Scientist: How does an antibody grip a surface that mixes greasy side chains, acidic ones and exposed backbone? That is the problem at this site on the bacterial ribosomal subunit interface protein.

The target sequence is: MQISVNTDKTIERTAGLEDHVKEVVKTALHRFGEHIGRVDVHLSEGNAQKSSDGDIRCMIEARVNGYQPIAVTDHDATLHQSIHGAADKLQRAIDSALGRLNDSKRHTSQPNFEEAEE

The starting antibody Fv is: VH: EVQLVESGGGLVQPGGSLRLSCAASGFKVKDFKMNWVRQAPGKGLEWVGEINSKAAGGTTHYAESVKGRFTISRDDSKNSLYLQMNSLKTEDTAVYYCARQVYVFEPPTGSLVRYIPWGQGTTVTVSS VL: DIVMTQTPLSLSVTPGQPASISCKSSQSLTRRHGVVDLNWVLQKPGQSPQRLIYEASNRSSGVPDRFSGSGSGTDFTLKISRVEAEDVGVYYCMQIITPLTFGQGTKLEIK

Co-folded model of the target and the binder:
């Protein structure tokens, strides 16, 4: 699993930050093993209009073997909450995508109206 | 190396004008919220105003004590922040600092934290 | 604007004795998940302010463990367990929500 970490210019990019984010994402996705080739993480200031809260936005894109890329986004007041929130969304999106593929192989495909958040 | 260097301070008479500069290195001023903060002799720190990043619209806000007299701008080609001070009063006498707002990673807590690094300041004296 | 009220404005402390500084904000500085937008900074004579404490209670790198911060909401405290000569200067609480605002400062001197 190859993980890349990128940041907005407003966030100071350091090896310490990158290593921290890589470890969190690696732990969150380890159970998918060989299904995931590449993961791209982007951190930015998730500034809502007129908000003084100063949120951190985390977008994670995972390249799942044999499927289209899955991207999720979360934001929260802390780095920890933003990364874990995005990772949880990603785990659920990967589980759902794998479930749809198995159903398609066994049965005629039917529309699935559940979608991963961006 | 990241640095903020203020310049342009000096002696000026009441009613006069002065332009302060803040030269930045190691980062692009346009990408950050930037602040001017001042400290009158023997007094505490006072926020003067801010300019938002270019991505956030480059909007400015000012303390009530300077509104209408002071203007914050930046020049992307010189990577510099400016404070234009007009109609100066004796109470504007202070050391003026520029300050950047940036998120930094704090390894002990695993957090991204807003941090406000400061320049060394430039002195403005307004007296007859 | 968030008003920061700091007490006392001056401390004269015998070396080795504790010191305590209070800061009150006109609005809560605590956000979701307990994030607190309060810093303590020290301005030593002839220097620009330097951050001591971030998020109310976390020491910046290189800050001795005799410094501690506490509080949430609107009430915050900086404590120095044993004051040393190098601790002289002016201590400010500051909030980092827009716009930046500062307490009045507490001048710490050695008796």
């Amino acid at each position: 699993m190859q993980i890349s970490v990128n940041t907005d210019k407003t966030i100071e990019r350091t090896a310490g930050l990158e290593d921290h984010v890589k470890e969190v994402v690696k732990t969150a996705l380890h159970r998918f093993g060989e299904h995931i080739g590449r993961v791209d993480v982007h951190l930015s200031e998730g500034n809502a209009q007129k908000s003084s809260d100063g949120d951190i936005r985390c977008m994670i894109e995972a390249r799942v073997n044999g499927y289209q890329p899955i991207a999720v986004t979360d934001h929260d007041a802390t780095l920890h909450q933003s990364i874990h929130g995005a990772a949880d969304k990603l785990q659920r999106a990967i589980d759902s995508a794998l479930g749809r593929l198995n159903d398609s192989k066994r049965h005629t495909s039917q529309p699935n109206f559940e979608e991963a958040e961006e | 190396e990241v640095q903020l260097v203020e310049s342009g301070g000096g002696l000026v008479q009441p009613g006069g004008s002065l332009r302060l500069s803040c030269a930045a290195s190691g980062f692009k001023v346009k990408d950050f919220k930037m602040n001017w903060v001042r400290q009158a002799p023997g007094k505490g720190l006072e926020w003067v105003g801010e300019i938002n990043s270019k991505a956030a619209g480059g909007t400015t806000h000012y303390a009530e004590s300077v509104k209408g007299r002071f203007t914050i701008s930046r020049d992307d080609s010189k990577n510099s922040l400016y404070l234009q001070m007009n109609s100066l009063k004796t109470e504007d006498t202070a050391v003026y600092y520029c300050a950047r707002q940036v998120y930094v990673f704090e390894p002990p807590t695993g957090s991204l934290v807003r941090y406000i690094p400061w320049g060394q300041g430039t002195t403005v004296t307004v007296s007859s | 604007d968030i008003v920061m009220t700091q007490t006392p404005l001056s401390l004269s402390v015998t070396p080795g004795q504790p010191a305590s500084i209070s800061c009150k904000s006109s609005q809560s500085l605590t956000r979701r998940h307990g994030v607190v937008d309060l810093n303590w900074v020290l301005q030593k004579p002839g220097q620009s302010p330097q951050r001591l404490i971030y998020e109310a209670s976390n020491r910046s790198s290189g800050v001795p463990d005799r410094f501690s911060g506490s509080g949430s909401g609107t009430d915050f405290t900086l404590k120095i367990s044993r004051v040393e000569a190098e601790d002289v200067g002016v201590y400010y609480c500051m909030q980092i929500i827009t716009p930046l605002t500062f307490g009045q400062g507490t001048k710490l001197e050695i008796k």

Colleague: It has to cover the nonpolar parts while finding partners for any polar groups it hides from water. All the structures and outcomes here are computed, and none has been checked by experiment. Numbering runs sequentially along each chain and follows no antibody scheme.

At the start, the heavy chain's CDR-H3 loop lies against target Ile11, Leu17, Ile56 and Leu79, while CDR-H1 meets target Lys9 and Thr10. The light chain's CDR-L1 faces the region around target Asp55 and Asp76. Each design makes one substitution in the parent, meaning the best design so far.

Scientist: What does heavy Ser111Glu do in CDR-H3?

Colleague: It comes out ahead in the prediction and becomes the parent. The serine only grazes target Leu79. Glutamate reaches farther, resting against target Thr78 and Leu79 and hydrogen bonding to the backbone of target Leu79 and His80. Either the closer fit or those bonds could account for the gain.

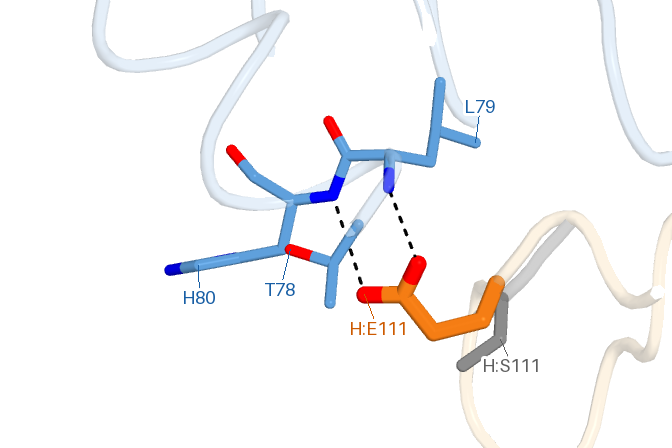
Heavy Ser111Glu, with the old side chain in gray, the new one in orange, and target Thr78, Leu79 and His80 in blue. Only one of the repeated predictions is pictured each time, with dashes for its possible hydrogen bonds; the discussion ignores those that don't recur across predictions.

Scientist: And heavy Phe105Asn, in the same loop?

Colleague: That is predicted to destabilize the complex severely. The phenylalanine ring lies across target Gly16, Leu17, His20 and Leu79, a largely nonpolar patch formed by helices. With asparagine, no reliable arrangement of the complex emerges, so I can only infer that a small polar amide covers the patch poorly.

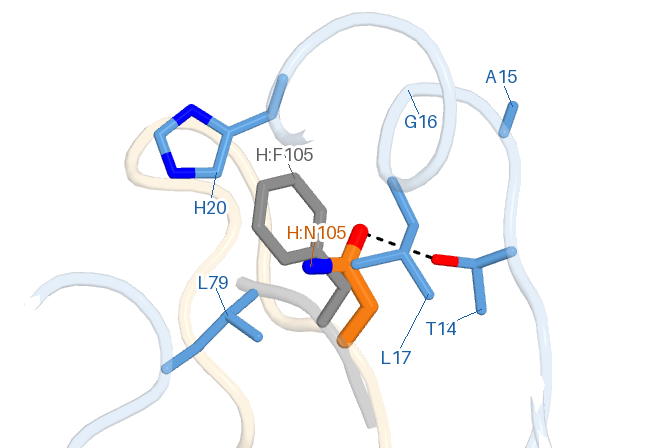
Heavy Phe105Asn, with target Gly16, Leu17, His20 and Leu79.

Scientist: What about heavy Tyr103Asn nearby?

Colleague: Predicted affinity decreases. Both residues pair their backbone with that of target Thr10 and Glu12, and both touch target Ile11. Tyrosine also lies against target Glu45, Gly54 and Ile56 and hydrogen bonds to that glycine's backbone. Asparagine instead bonds to target Glu45 and the backbone of target Thr10, which apparently does not repay the loss of the ring.

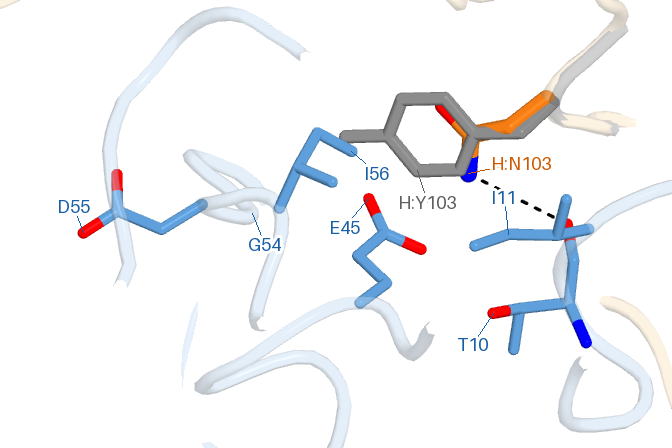
Heavy Tyr103Asn among target Thr10, Ile11, Glu45, Gly54 and Ile56.

Scientist: Over in CDR-L1, how does light His33Asp fare?

Colleague: The predicted effect is strongly negative. Histidine hydrogen bonds to target Asp76 and sits against target Gln81. The aspartate design gives no trustworthy structure, but a carboxylate placed beside target Asp76 would plausibly be repelled.

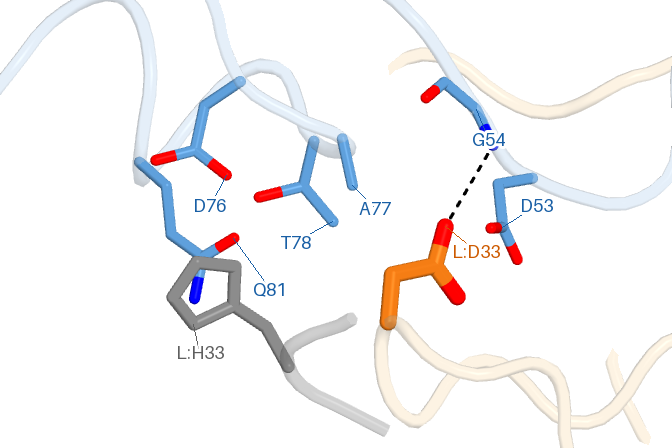
Light His33Asp, with target Asp53, Asp76 and Gln81.

Scientist: And light His33Arg?

Colleague: Predicted affinity increases, so light Arg33 joins heavy Glu111 in the parent. Histidine's hydrogen bond to target Asp76 gives way to a salt bridge, and arginine adds a hydrogen bond to target Gln81 and contact with target Ala77, which light Arg32 stops touching. The broad, positively charged guanidinium group seems suited to serving an acid and an amide at once.

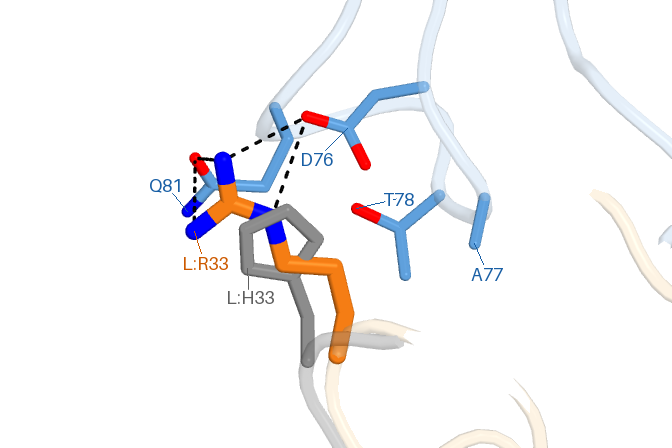
Light His33Arg beside target Asp76, Ala77, Thr78 and Gln81.

Scientist: What happens with heavy Phe105Ile?

Colleague: It comes out far behind in the prediction, and the antibody cannot be placed on the target with any certainty. Isoleucine is nonpolar, so greasiness alone appears insufficient. A shorter, branched side chain probably cannot span target Gly16, Leu17, His20 and Leu79 as the flat ring does.

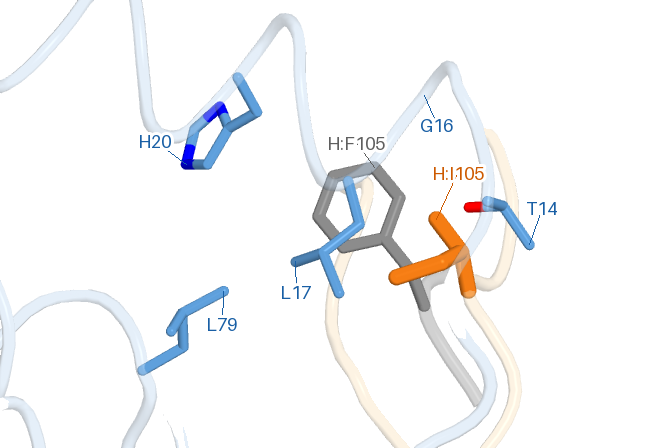
Heavy Phe105Ile laid onto the parent's pose, with target Gly16, Leu17, His20 and Leu79.

Scientist: How about light Arg32Trp in CDR-L1?

Colleague: That is expected to hurt. Arginine forms salt bridges with target Asp55 and Asp76, whereas tryptophan simply leans on target Asp76 and Ala77. Light Val35 also loses touch with that alanine, although heavy Arg114 gains a hydrogen bond to the backbone of target Ser52. Charge seems to be worth more than bulk at this acidic spot.

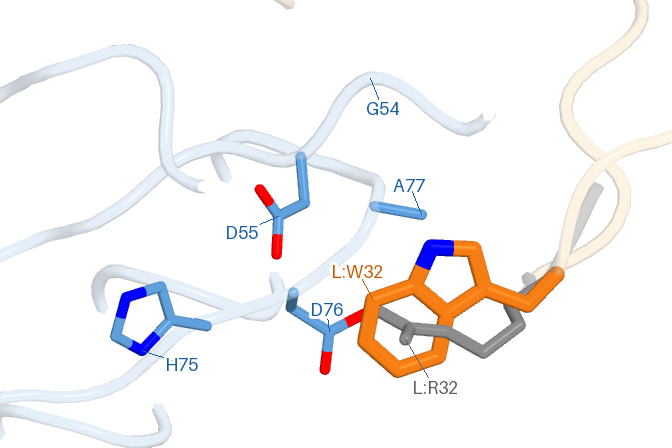
Light Arg32Trp near target Asp55, Asp76 and Ala77.

Scientist: Further along that loop, what does light Val35Asn do?

Colleague: The predicted effect is negative. Valine touches target Ala77, while asparagine lies against target Thr78 and leaves the alanine to light Arg32. Trading a small nonpolar contact for an amide that is costlier to remove from water may explain the loss.

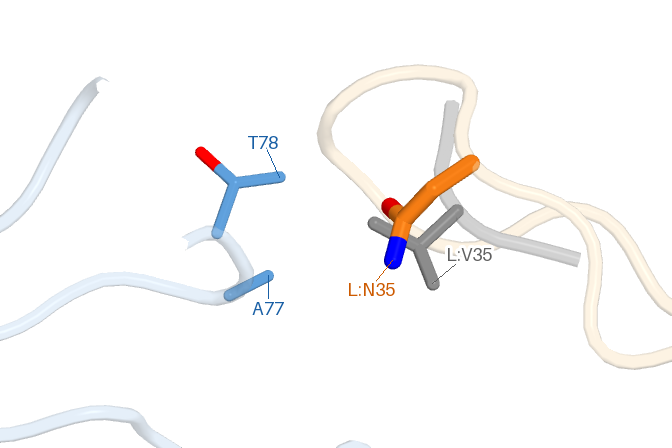
Light Val35Asn beside target Ala77 and Thr78.

Scientist: And light Arg33Lys?

Colleague: It falls behind the parent in the prediction. Lysine keeps the salt bridge to target Asp76 and still touches target Ala77 and Gln81, but the hydrogen bond to that glutamine is gone. This suggests that positive charge is only part of what arginine supplies.

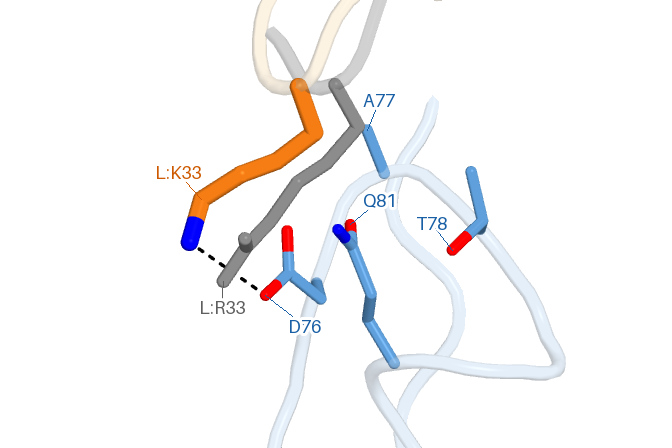
Light Arg33Lys, with target Asp76, Ala77 and Gln81.

Scientist: What of light Arg33Tyr?

Colleague: Tyrosine is predicted to destabilize the complex. It still meets target Asp76 and Gln81, but offers the aspartate a hydrogen bond in place of a salt bridge and makes no such bond to the glutamine. Both it and light Val35 lack the parent's contact with target Ala77. Its interactions resemble those of the original histidine, which also trails arginine.

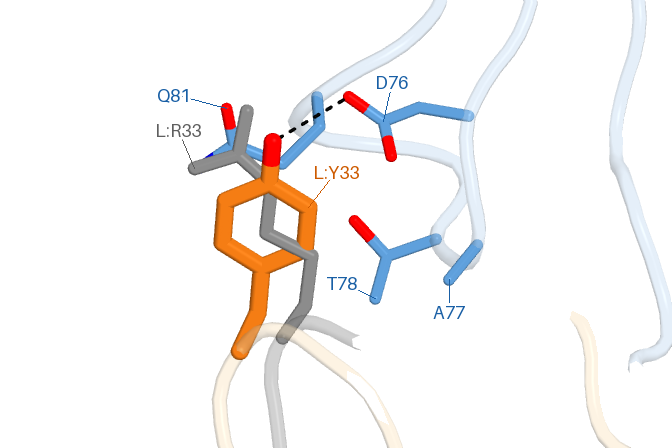
Light Arg33Tyr beside target Asp76, Ala77 and Gln81.

Scientist: How does light Val35Glu compare with the parent?

Colleague: Predicted affinity decreases sharply. Like asparagine, glutamate touches target Thr78 instead of Ala77. Light Arg31 also switches its hydrogen bond from the backbone of target Gly54 to that of target Ala77. The larger penalty may reflect adding negative charge to a loop that faces an acidic surface.

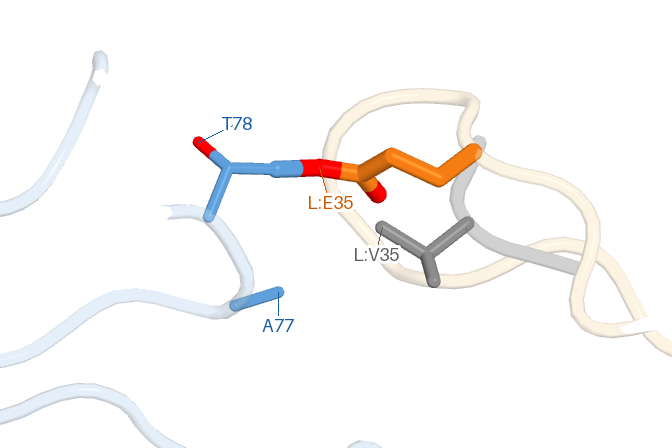
Light Val35Glu, with target Ala77 and Thr78.

Scientist: Back in CDR-H3, what about heavy Glu111Asn?

Colleague: The prediction is essentially unchanged, and the parent keeps glutamate. Asparagine stays against target Thr78 but gives up contact with target Leu79 and the hydrogen bonds to the backbone of target Leu79 and His80. Light Arg31 loses its bond to target Gly54 too. Those bonds therefore look dispensable, and reaching target Thr78, which serine does not do, may better explain the earlier gain.

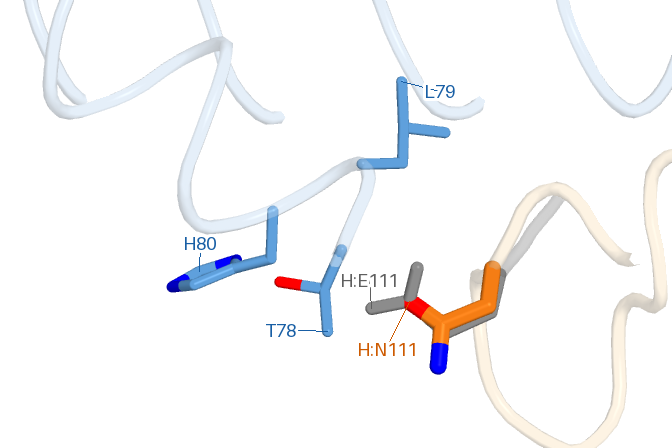
Heavy Glu111Asn near target Thr78, Leu79 and His80.

Scientist: And heavy Phe105Ala?

Colleague: It is expected to hurt badly. No dependable structure results, so there are no new contacts to inspect. A lone methyl group would presumably leave bare most of the surface that the ring covers around target Leu17 and His20.

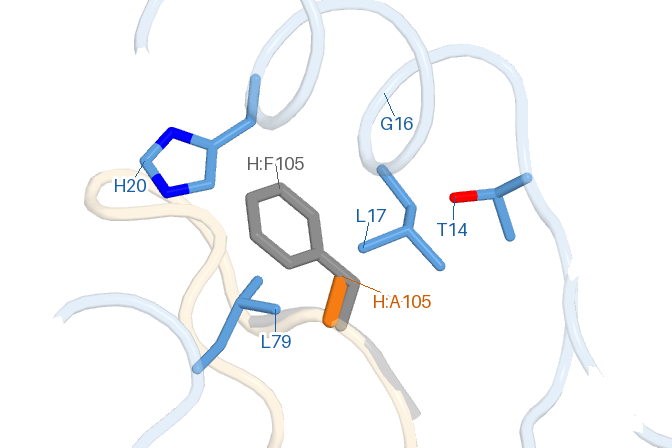
Heavy Phe105Ala, with target Gly16, Leu17, His20 and Leu79.

Scientist: What does heavy Val102His do in that loop?

Colleague: It comes out about level in the prediction, so valine stays. Either side chain merely brushes target Thr10 and Glu12, which may be why the change in size and polarity matters so little.

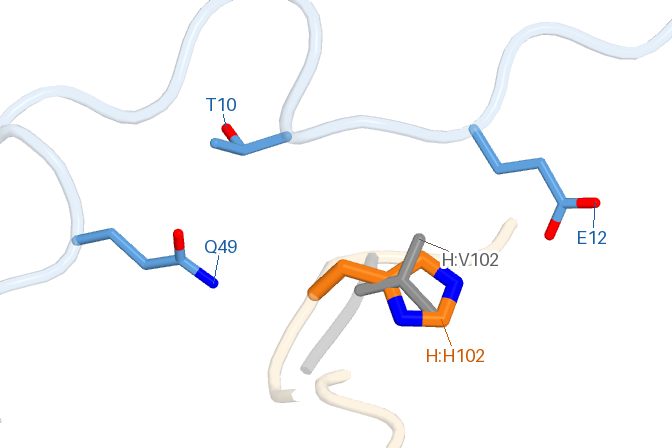
Heavy Val102His near target Thr10, Glu12 and Gln49.

Scientist: In CDR-H1, how does heavy Phe32Leu fare?

Colleague: The predicted effect is strongly positive, and leucine is carried into the parent. Phenylalanine rests against target Lys9, whereas leucine meets target Thr10. In CDR-H3, heavy Val102 now settles against that threonine as well, and heavy Arg100 forms a salt bridge with target Glu12. The smaller side chain may let this target loop fit more closely against the heavy chain, so part of the benefit could be indirect.

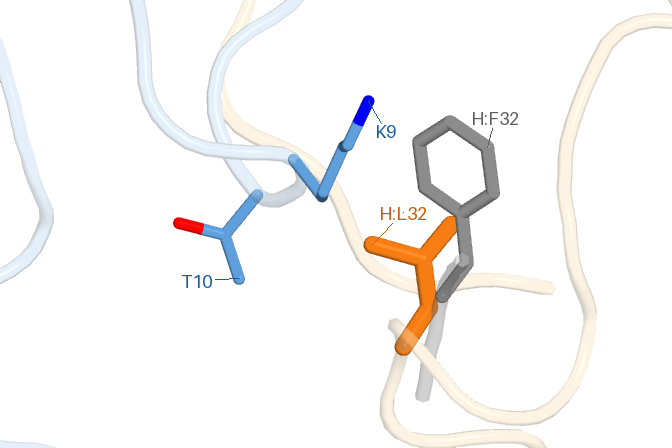
Heavy Phe32Leu beside target Lys9 and Thr10.

Scientist: What about light Thr98Ala in CDR-L3?

Colleague: The predicted effect is neutral, and threonine is retained. Neither residue makes a lasting contact with the target, so there seems little to gain or lose.

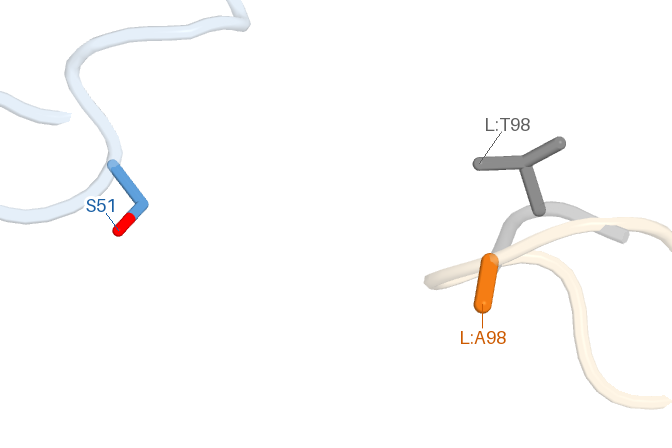
Light Thr98Ala, with target Ser51.

Scientist: And heavy Phe105Ile in the current parent?

Colleague: It comes out far behind in this prediction too. Here the antibody shifts on the target, and isoleucine touches target Ile11, Leu17, Ile56 and Leu79, abandoning the ring's contacts with target Gly16 and His20. Heavy Asp31 gains a salt bridge to target Lys9, and heavy Gly110 a backbone hydrogen bond to target Leu79. However, heavy Val102, Tyr103 and Glu111 lose contact with target Thr10, Ile56 and Thr78, respectively. The ring may help position the whole loop.

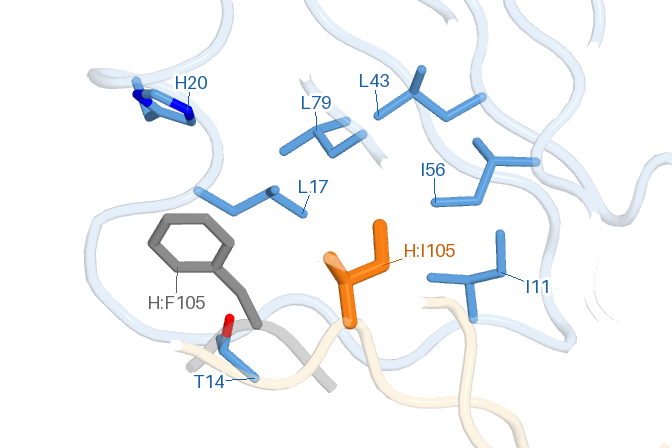
Heavy Phe105Ile among target Ile11, Leu17, His20, Ile56 and Leu79.

Scientist: Which design ranks highest overall?

Colleague: The one combining heavy Ser111Glu, light His33Arg and heavy Phe32Leu. It comes out far ahead of the start in the prediction, and its interface is modelled with confidence.

Its sequence is: VH: EVQLVESGGGLVQPGGSLRLSCAASGFKVKDLKMNWVRQAPGKGLEWVGEINSKAAGGTTHYAESVKGRFTISRDDSKNSLYLQMNSLKTEDTAVYYCARQVYVFEPPTGELVRYIPWGQGTTVTVSS VL: DIVMTQTPLSLSVTPGQPASISCKSSQSLTRRRGVVDLNWVLQKPGQSPQRLIYEASNRSSGVPDRFSGSGSGTDFTLKISRVEAEDVGVYYCMQIITPLTFGQGTKLEIK

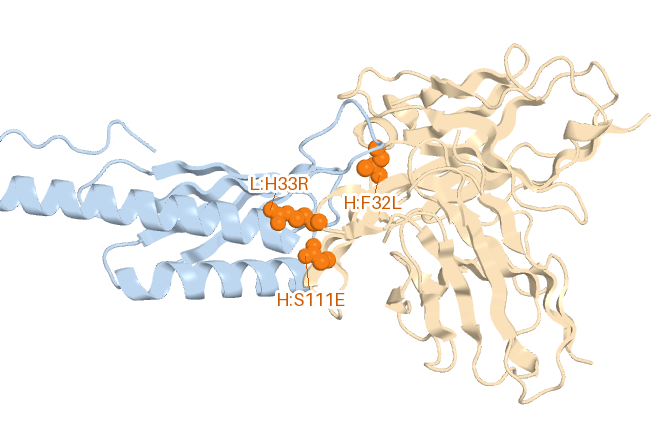
The whole final complex, with the target in pale blue, the antibody in pale orange, and heavy Leu32, heavy Glu111 and light Arg33 as orange spheres.

Scientist: So what does this target want from a binder?

Colleague: The predictions favor an aromatic and nonpolar core in CDR-H3. Heavy Phe105 covers the helical patch, where asparagine, isoleucine and alanine all carry large predicted penalties. Heavy Tyr103 combines backbone pairing with a ring that reaches target Ile56. Heavy Leu112 lies against target Ile11, Leu17, Ile56 and Leu79, though no substitution tests its contribution.

Around that core, they favor leucine over phenylalanine at heavy position 32, and a side chain at heavy position 111 that reaches target Thr78, with glutamate and asparagine about equal. Heavy position 102 and light position 98 each tolerate the substitution tried.

Facing the acidic region, they favor arginine at light position 32 for salt bridges, and at light position 33 to engage target Asp76 and Gln81 together. Valine is preferred to the polar alternatives at light position 35, even though it has no steady target contact in the final model. Above all, the predictions argue against removing the ring at heavy position 105 or putting an acidic side chain at light position 33 or 35.